# Tuning a minibinder against the HslUV ATPase

The target comes from the chaperone and ATPase component of the gammaproteobacterial HslUV protease: MQGRLPIRVELSALTAEDFERILTEPNASLTEQYKALMATEGVSIEFTQDAIKKIAEAAFRVNEKTENIGARRLHTVMERLMDKISFDASDMNGQTVNIDAAYVIEALGEVIENEDLSRFIL

The starting minibinder has 68 residues: SESERILREKERELEALKRARLSGREKRKILMRIMLEATIKLFVQGDKEAIDRSKAMFEEARFAILGQ

The target site combines nonpolar helical residues (I22, L30, Y34, L37, A71, L74), a loop around N27, and a polar stretch including T40, E41 and D83. The binder meets it with helices 2 and 3. Every structure and binding effect here is computed rather than measured. Each design modifies the incumbent, the best design so far, and is compared with it.

## 1. L66M

Problem: Binder L66, in helix 3, rests against target T40. Does L66M improve binding?

Solution: No, predicted binding stays about the same. Methionine keeps the same contact, and the starting design remains the incumbent.

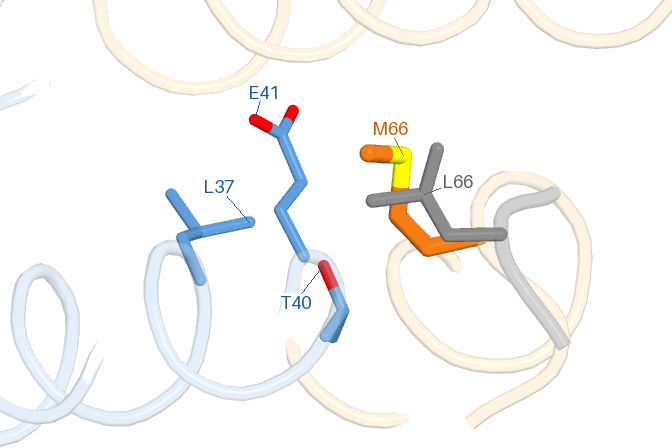
L66M beside target L37, T40 and E41, with the old side chain gray, the new one orange and target residues blue. Here and below, any dashes link polar atoms that lie close in one sampled model; the text follows the consensus of the predictions, so the two can differ.

## 2. L36V

Problem: Binder L36, in helix 2, touches target L30, Y34, L74, H75 and M78. Might L36V weaken binding?

Solution: It is predicted to strengthen it, in fact, and is kept. Valine retains target L30, L74 and H75, while binder M32 picks up target M78. A smaller side chain may let the helix settle more comfortably.

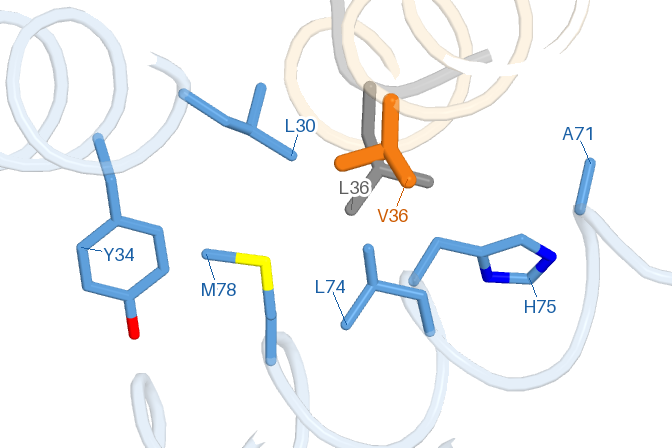
L36V among target L30, Y34, L74, H75 and M78.

## 3. I40V

Problem: One turn along, binder I40 meets target I22, A71 and L74. Is binding up, down or flat after I40V?

Solution: Up, by prediction, so I40V carries forward. Valine keeps target I22 and A71, and binder K48 and D52 gain hydrogen bonds to target N27. Trimming a carbon probably eases the fit nearby.

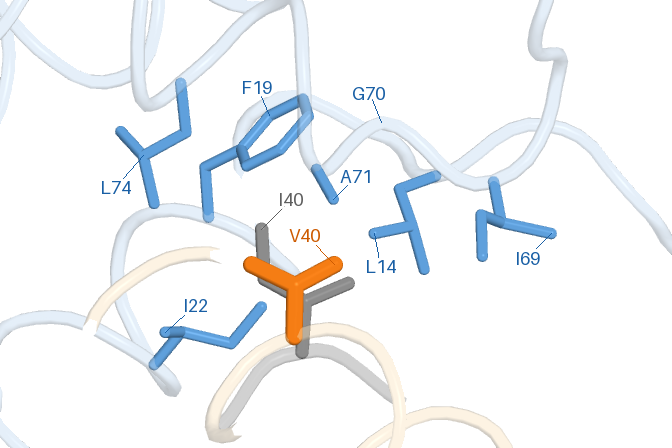
I40V near target I22, A71 and L74.

## 4. L66F

Problem: Binder L66 still lies against target T40. Does L66F make a better binder?

Solution: Yes, modelled binding rises, and F66 joins the incumbent. The ring stays on target T40, perhaps covering it more fully, while binder Q68 gains a hydrogen bond to the backbone of target A39.

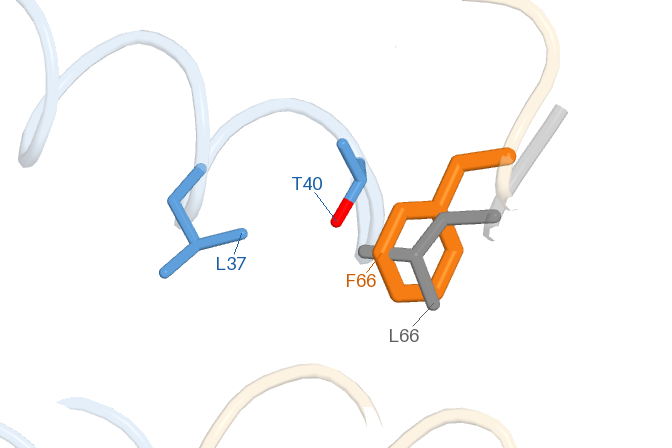
L66F beside target L37 and T40.

## 5. F43L

Problem: Binder F43, in helix 2, spans target L14, D18, R21 and I22. Would F43L weaken binding?

Solution: Yes, predicted binding is weaker, so F43 stays. Leucine reaches only target I22, suggesting that this patch needs the ring's breadth.

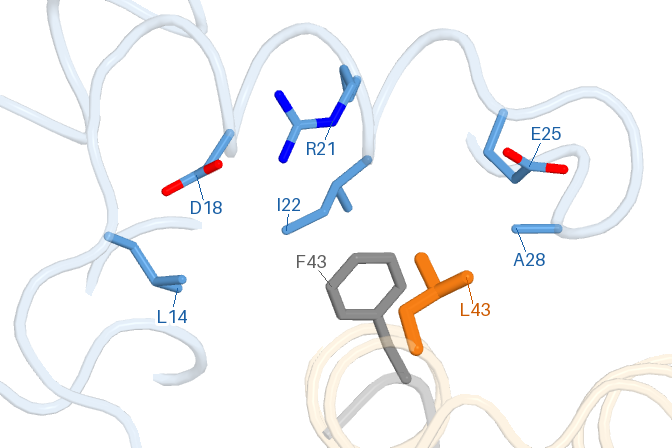
F43L near target L14, D18, R21 and I22.

## 6. Q68L

Problem: The binder's terminal Q68 touches target T40 and hydrogen-bonds to the backbone of target A39. Up, down or flat with Q68L?

Solution: Flat, as computed, and the incumbent stands. Leucine keeps the T40 contact without the hydrogen bond, which therefore seems to contribute little.

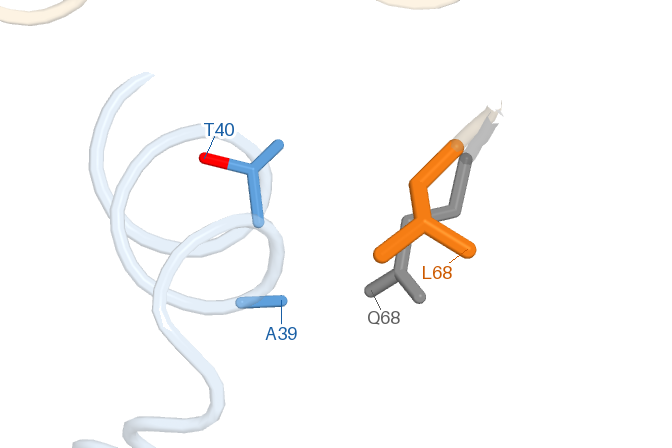
Q68L beside target A39 and T40.

## 7. F58Y, E59S and Q68V

Problem: In binder helix 3, F58 contacts target Q33 and E59 grazes it, while terminal Q68 meets target A39 and T40. Do F58Y, E59S and Q68V help?

Solution: No, predicted binding worsens and the set is dropped. Y58 keeps its partner, S59 has no steady one, and V68 loses the hydrogen bond. Binder M32, K41 and I51 also lose contacts, but no single mutation can be blamed.

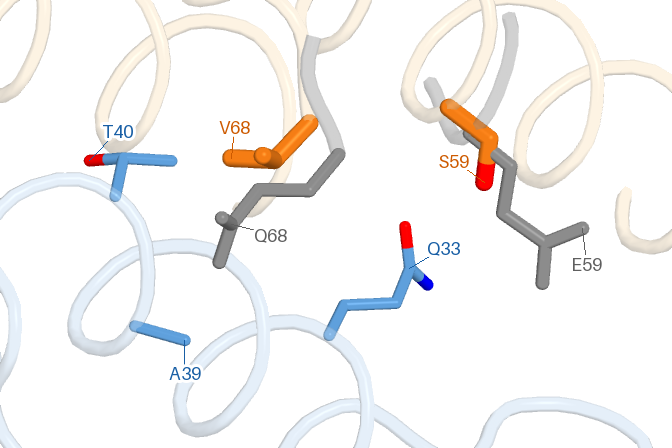
Q68V and E59S with target Q33, A39 and T40.

## 8. G24L, I51L and F58I

Problem: Binder G24, in helix 2, has no lasting target contact. In helix 3, I51 meets target N27 and A28, and F58 meets target Q33. Might G24L, I51L and F58I weaken binding?

Solution: No, the prediction is stronger, and all three are kept. L24 stays off the target, L51 keeps the same partners, and I58 only brushes Q33. Binder M35 and K48 regain target Y34 and N27, respectively. The contacts don't reveal which mutation helps.

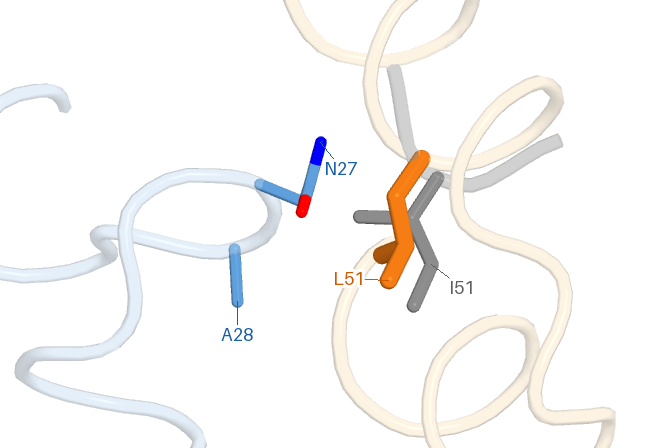
I51L beside target N27 and A28.

## 9. K41V, L51H and K55T

Problem: Binder K41, in helix 2, touches target I69, and binder L51 touches target N27 and A28. Binder K55 meets target Q33 and hydrogen-bonds to the target's P26 backbone. Up, down or flat after K41V, L51H and K55T?

Solution: Down, in the model, so none is kept. V41 holds its contact, but H51 barely reaches the target loop and T55 trades its partners for target A28. A looser hold on that loop may be responsible.

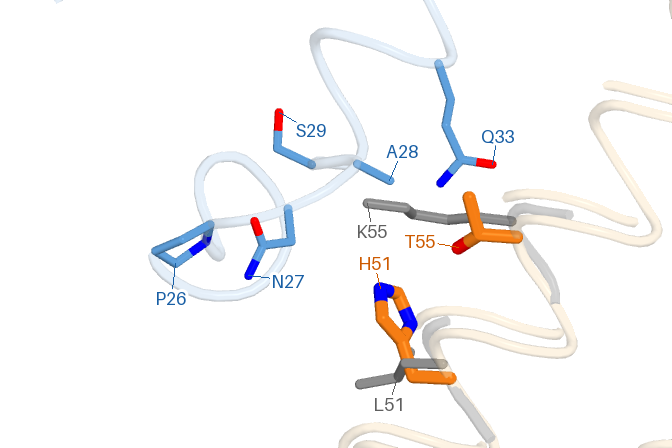
K55T and L51H near target P26, N27, A28 and Q33.

## 10. Q45E

Problem: Binder Q45, in helix 2, has no consistent target partner. Does Q45E improve binding?

Solution: No, computed binding is about the same, and Q45 stays. Glutamate finds no partner either, which probably explains why its charge matters little.

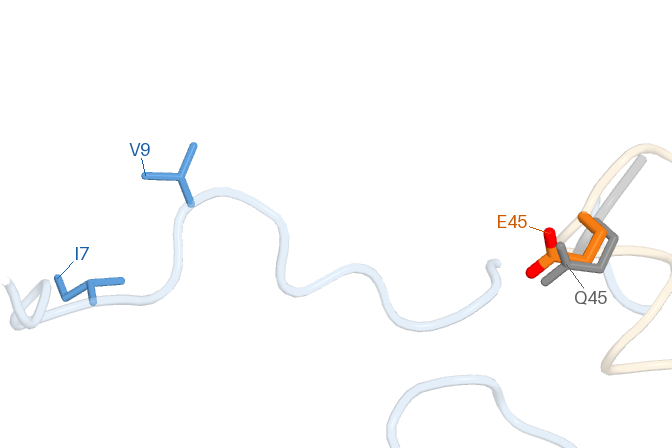
Q45E with target I7 and V9.

## 11. V40R

Problem: Binder V40 sits against target I22 and A71. Would V40R make a weaker binder?

Solution: Yes, by prediction, so valine stays. Arginine touches target L14 and I22 but loses A71, and binder V44 loses target L14. A long, charged side chain seems ill suited to this nonpolar spot.

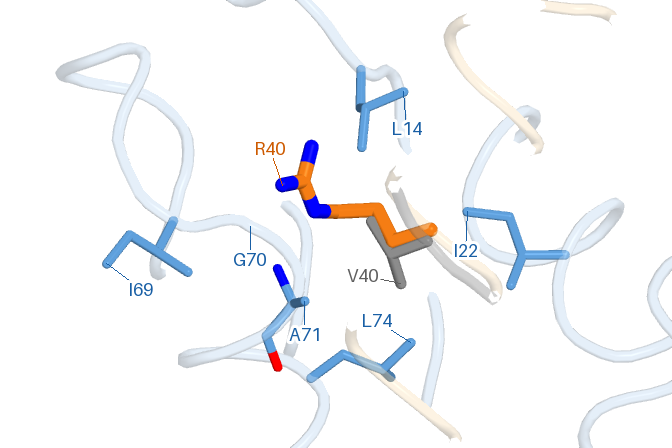
V40R among target L14, I22 and A71.

## 12. K48G

Problem: Binder K48, early in helix 3, leans on target N27. Where does K48G send binding?

Solution: The prediction is flat, leaving the incumbent unchanged. Glycine hardly touches N27, and binder D52 loses its hydrogen bond there, so both interactions appear dispensable.

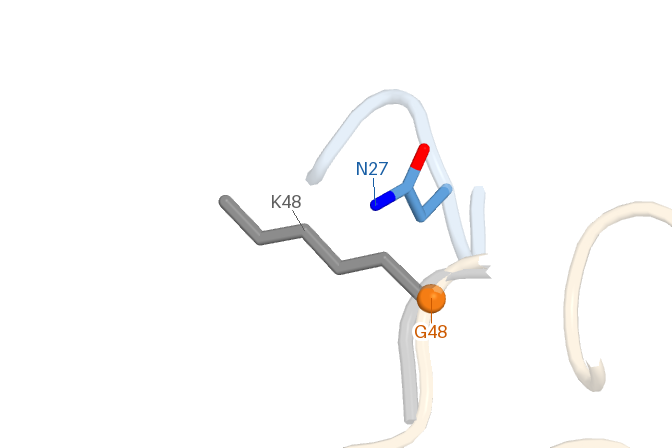
K48G beside target N27.

## 13. F66Y

Problem: Binder F66 covers target T40. Does adding a hydroxyl through F66Y help?

Solution: No, modelled binding falls, and F66 remains. Tyrosine adds target L37 and a hydrogen bond to target E41. However, binder R28 loses its hydrogen bonds to target T40, and binder K29 its salt bridge to target D83. The new contacts may displace more valuable ones.

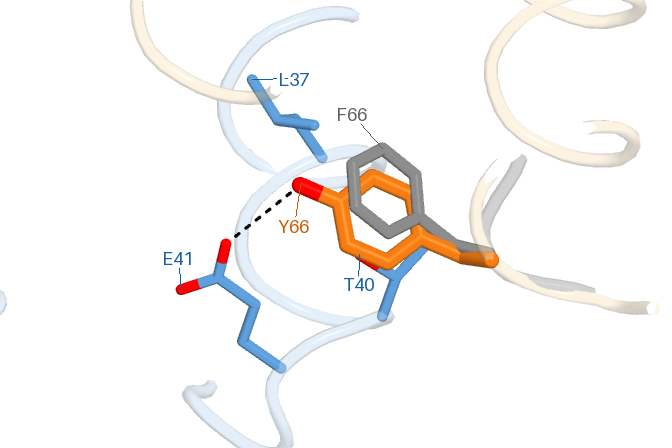
F66Y beside target L37, T40 and E41.

## 14. R28W, L31F and F66G

Problem: In binder helix 2, R28 hydrogen-bonds to target T40 and pairs with target E41. Both it and binder L31 touch target L37, while binder F66 covers T40. Might R28W, L31F and F66G weaken binding?

Solution: Yes, they are predicted to, and are discarded. W28 and F31 still reach target L37, and W28 hydrogen-bonds to E41, but the salt bridge is gone and G66 leaves the interface. Either loss could contribute.

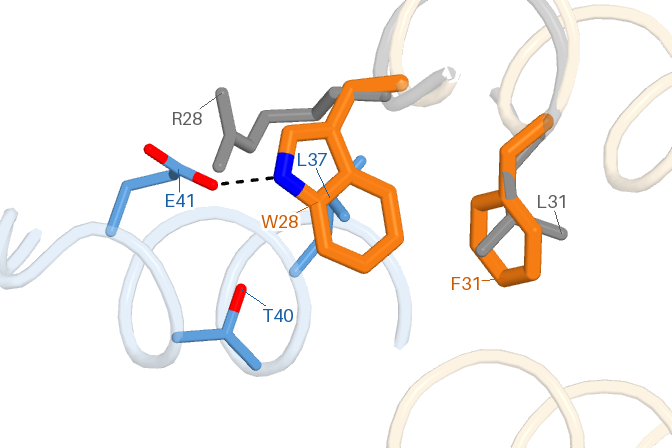
R28W and L31F near target L37, T40 and E41.

## 15. R33N, V40D and K55T

Problem: Binder R33, in helix 2, touches target H75. Binder V40 meets target I22 and A71, and binder K55 meets target P26 and Q33. Up, down or flat with R33N, V40D and K55T?

Solution: Far down, as computed, so the incumbent holds. N33 keeps its partner, D40 retains only target A71, and T55 hydrogen-bonds to the target's N27 backbone. Placing a carboxylate among nonpolar residues is a likely cost, though this design doesn't isolate it.

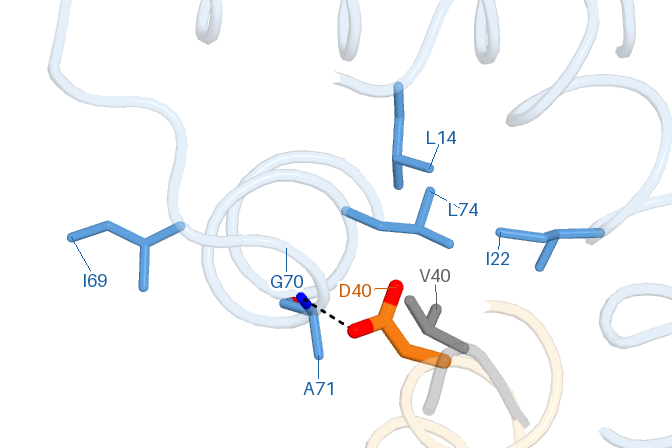
V40D among target I22, A71 and L74.

## 16. R62Y, F66S and Q68H

Problem: Binder R62, in helix 3, lies across target A36, L37 and T40, and binder F66 and Q68 also meet T40. Do R62Y, F66S and Q68H improve binding?

Solution: No, predicted binding drops, and none carries forward. Y62 touches target L37 and hydrogen-bonds to target E41, while S66 and H68 lose steady contact. Uncovering target T40 plausibly hurts.

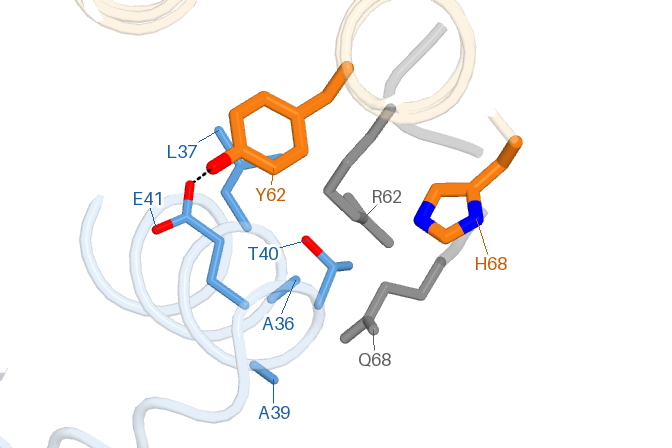
R62Y and Q68H with target A36, L37, A39, T40 and E41.

## 17. K48H

Problem: Binder K48 rests on target N27. Would K48H weaken binding?

Solution: No, it is predicted to be about equivalent, and K48 stays. Histidine gains a hydrogen bond to N27 as binder D52 loses its own, possibly an even trade.

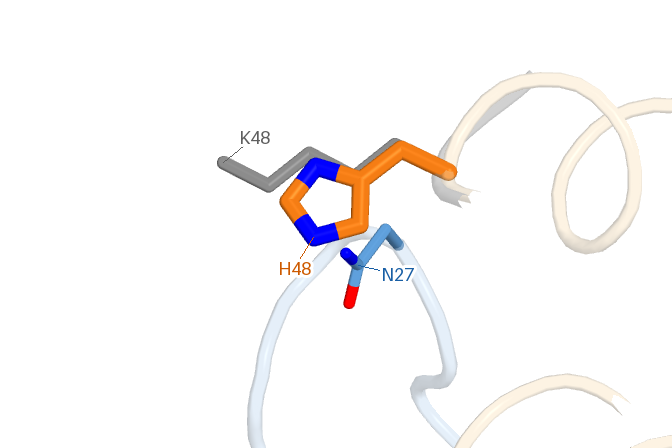
K48H beside target N27.

## What this target wants

The best overall is design 8, which carries G24L, L36V, I40V, I51L, F58I and L66F and is predicted to bind far better than the start: SESERILREKERELEALKRARLSLREKRKILMRIMVEATVKLFVQGDKEALDRSKAMIEEARFAIFGQ

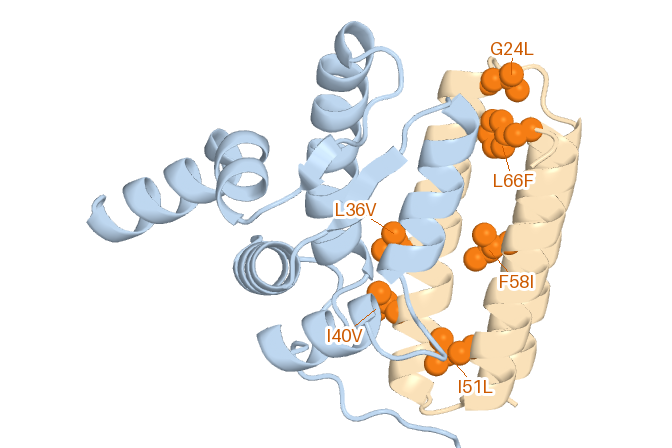
The final complex, with the target pale blue, the binder pale orange and side chains that differ from the start as orange spheres.

Along binder helix 2, the predictions favor compact, nonpolar valines at 36 and 40 and a broad phenylalanine at 43, alongside the packing of M32 and M35. Charge at 40 is best avoided. Binder R28 and K29 pair with target E41 and D83, and designs that disturb their polar bonds tend to fare worse, though neither residue is tested alone.

Along helix 3, the predictions favor phenylalanine at 66 over leucine, methionine or tyrosine, with target T40 kept covered. Combined mutations tentatively support keeping binder L51 and K55 against the target loop, and R62 across the neighboring target helix. Binder positions 45, 48 and 68 tolerate the single mutations tried, with little change in predicted binding.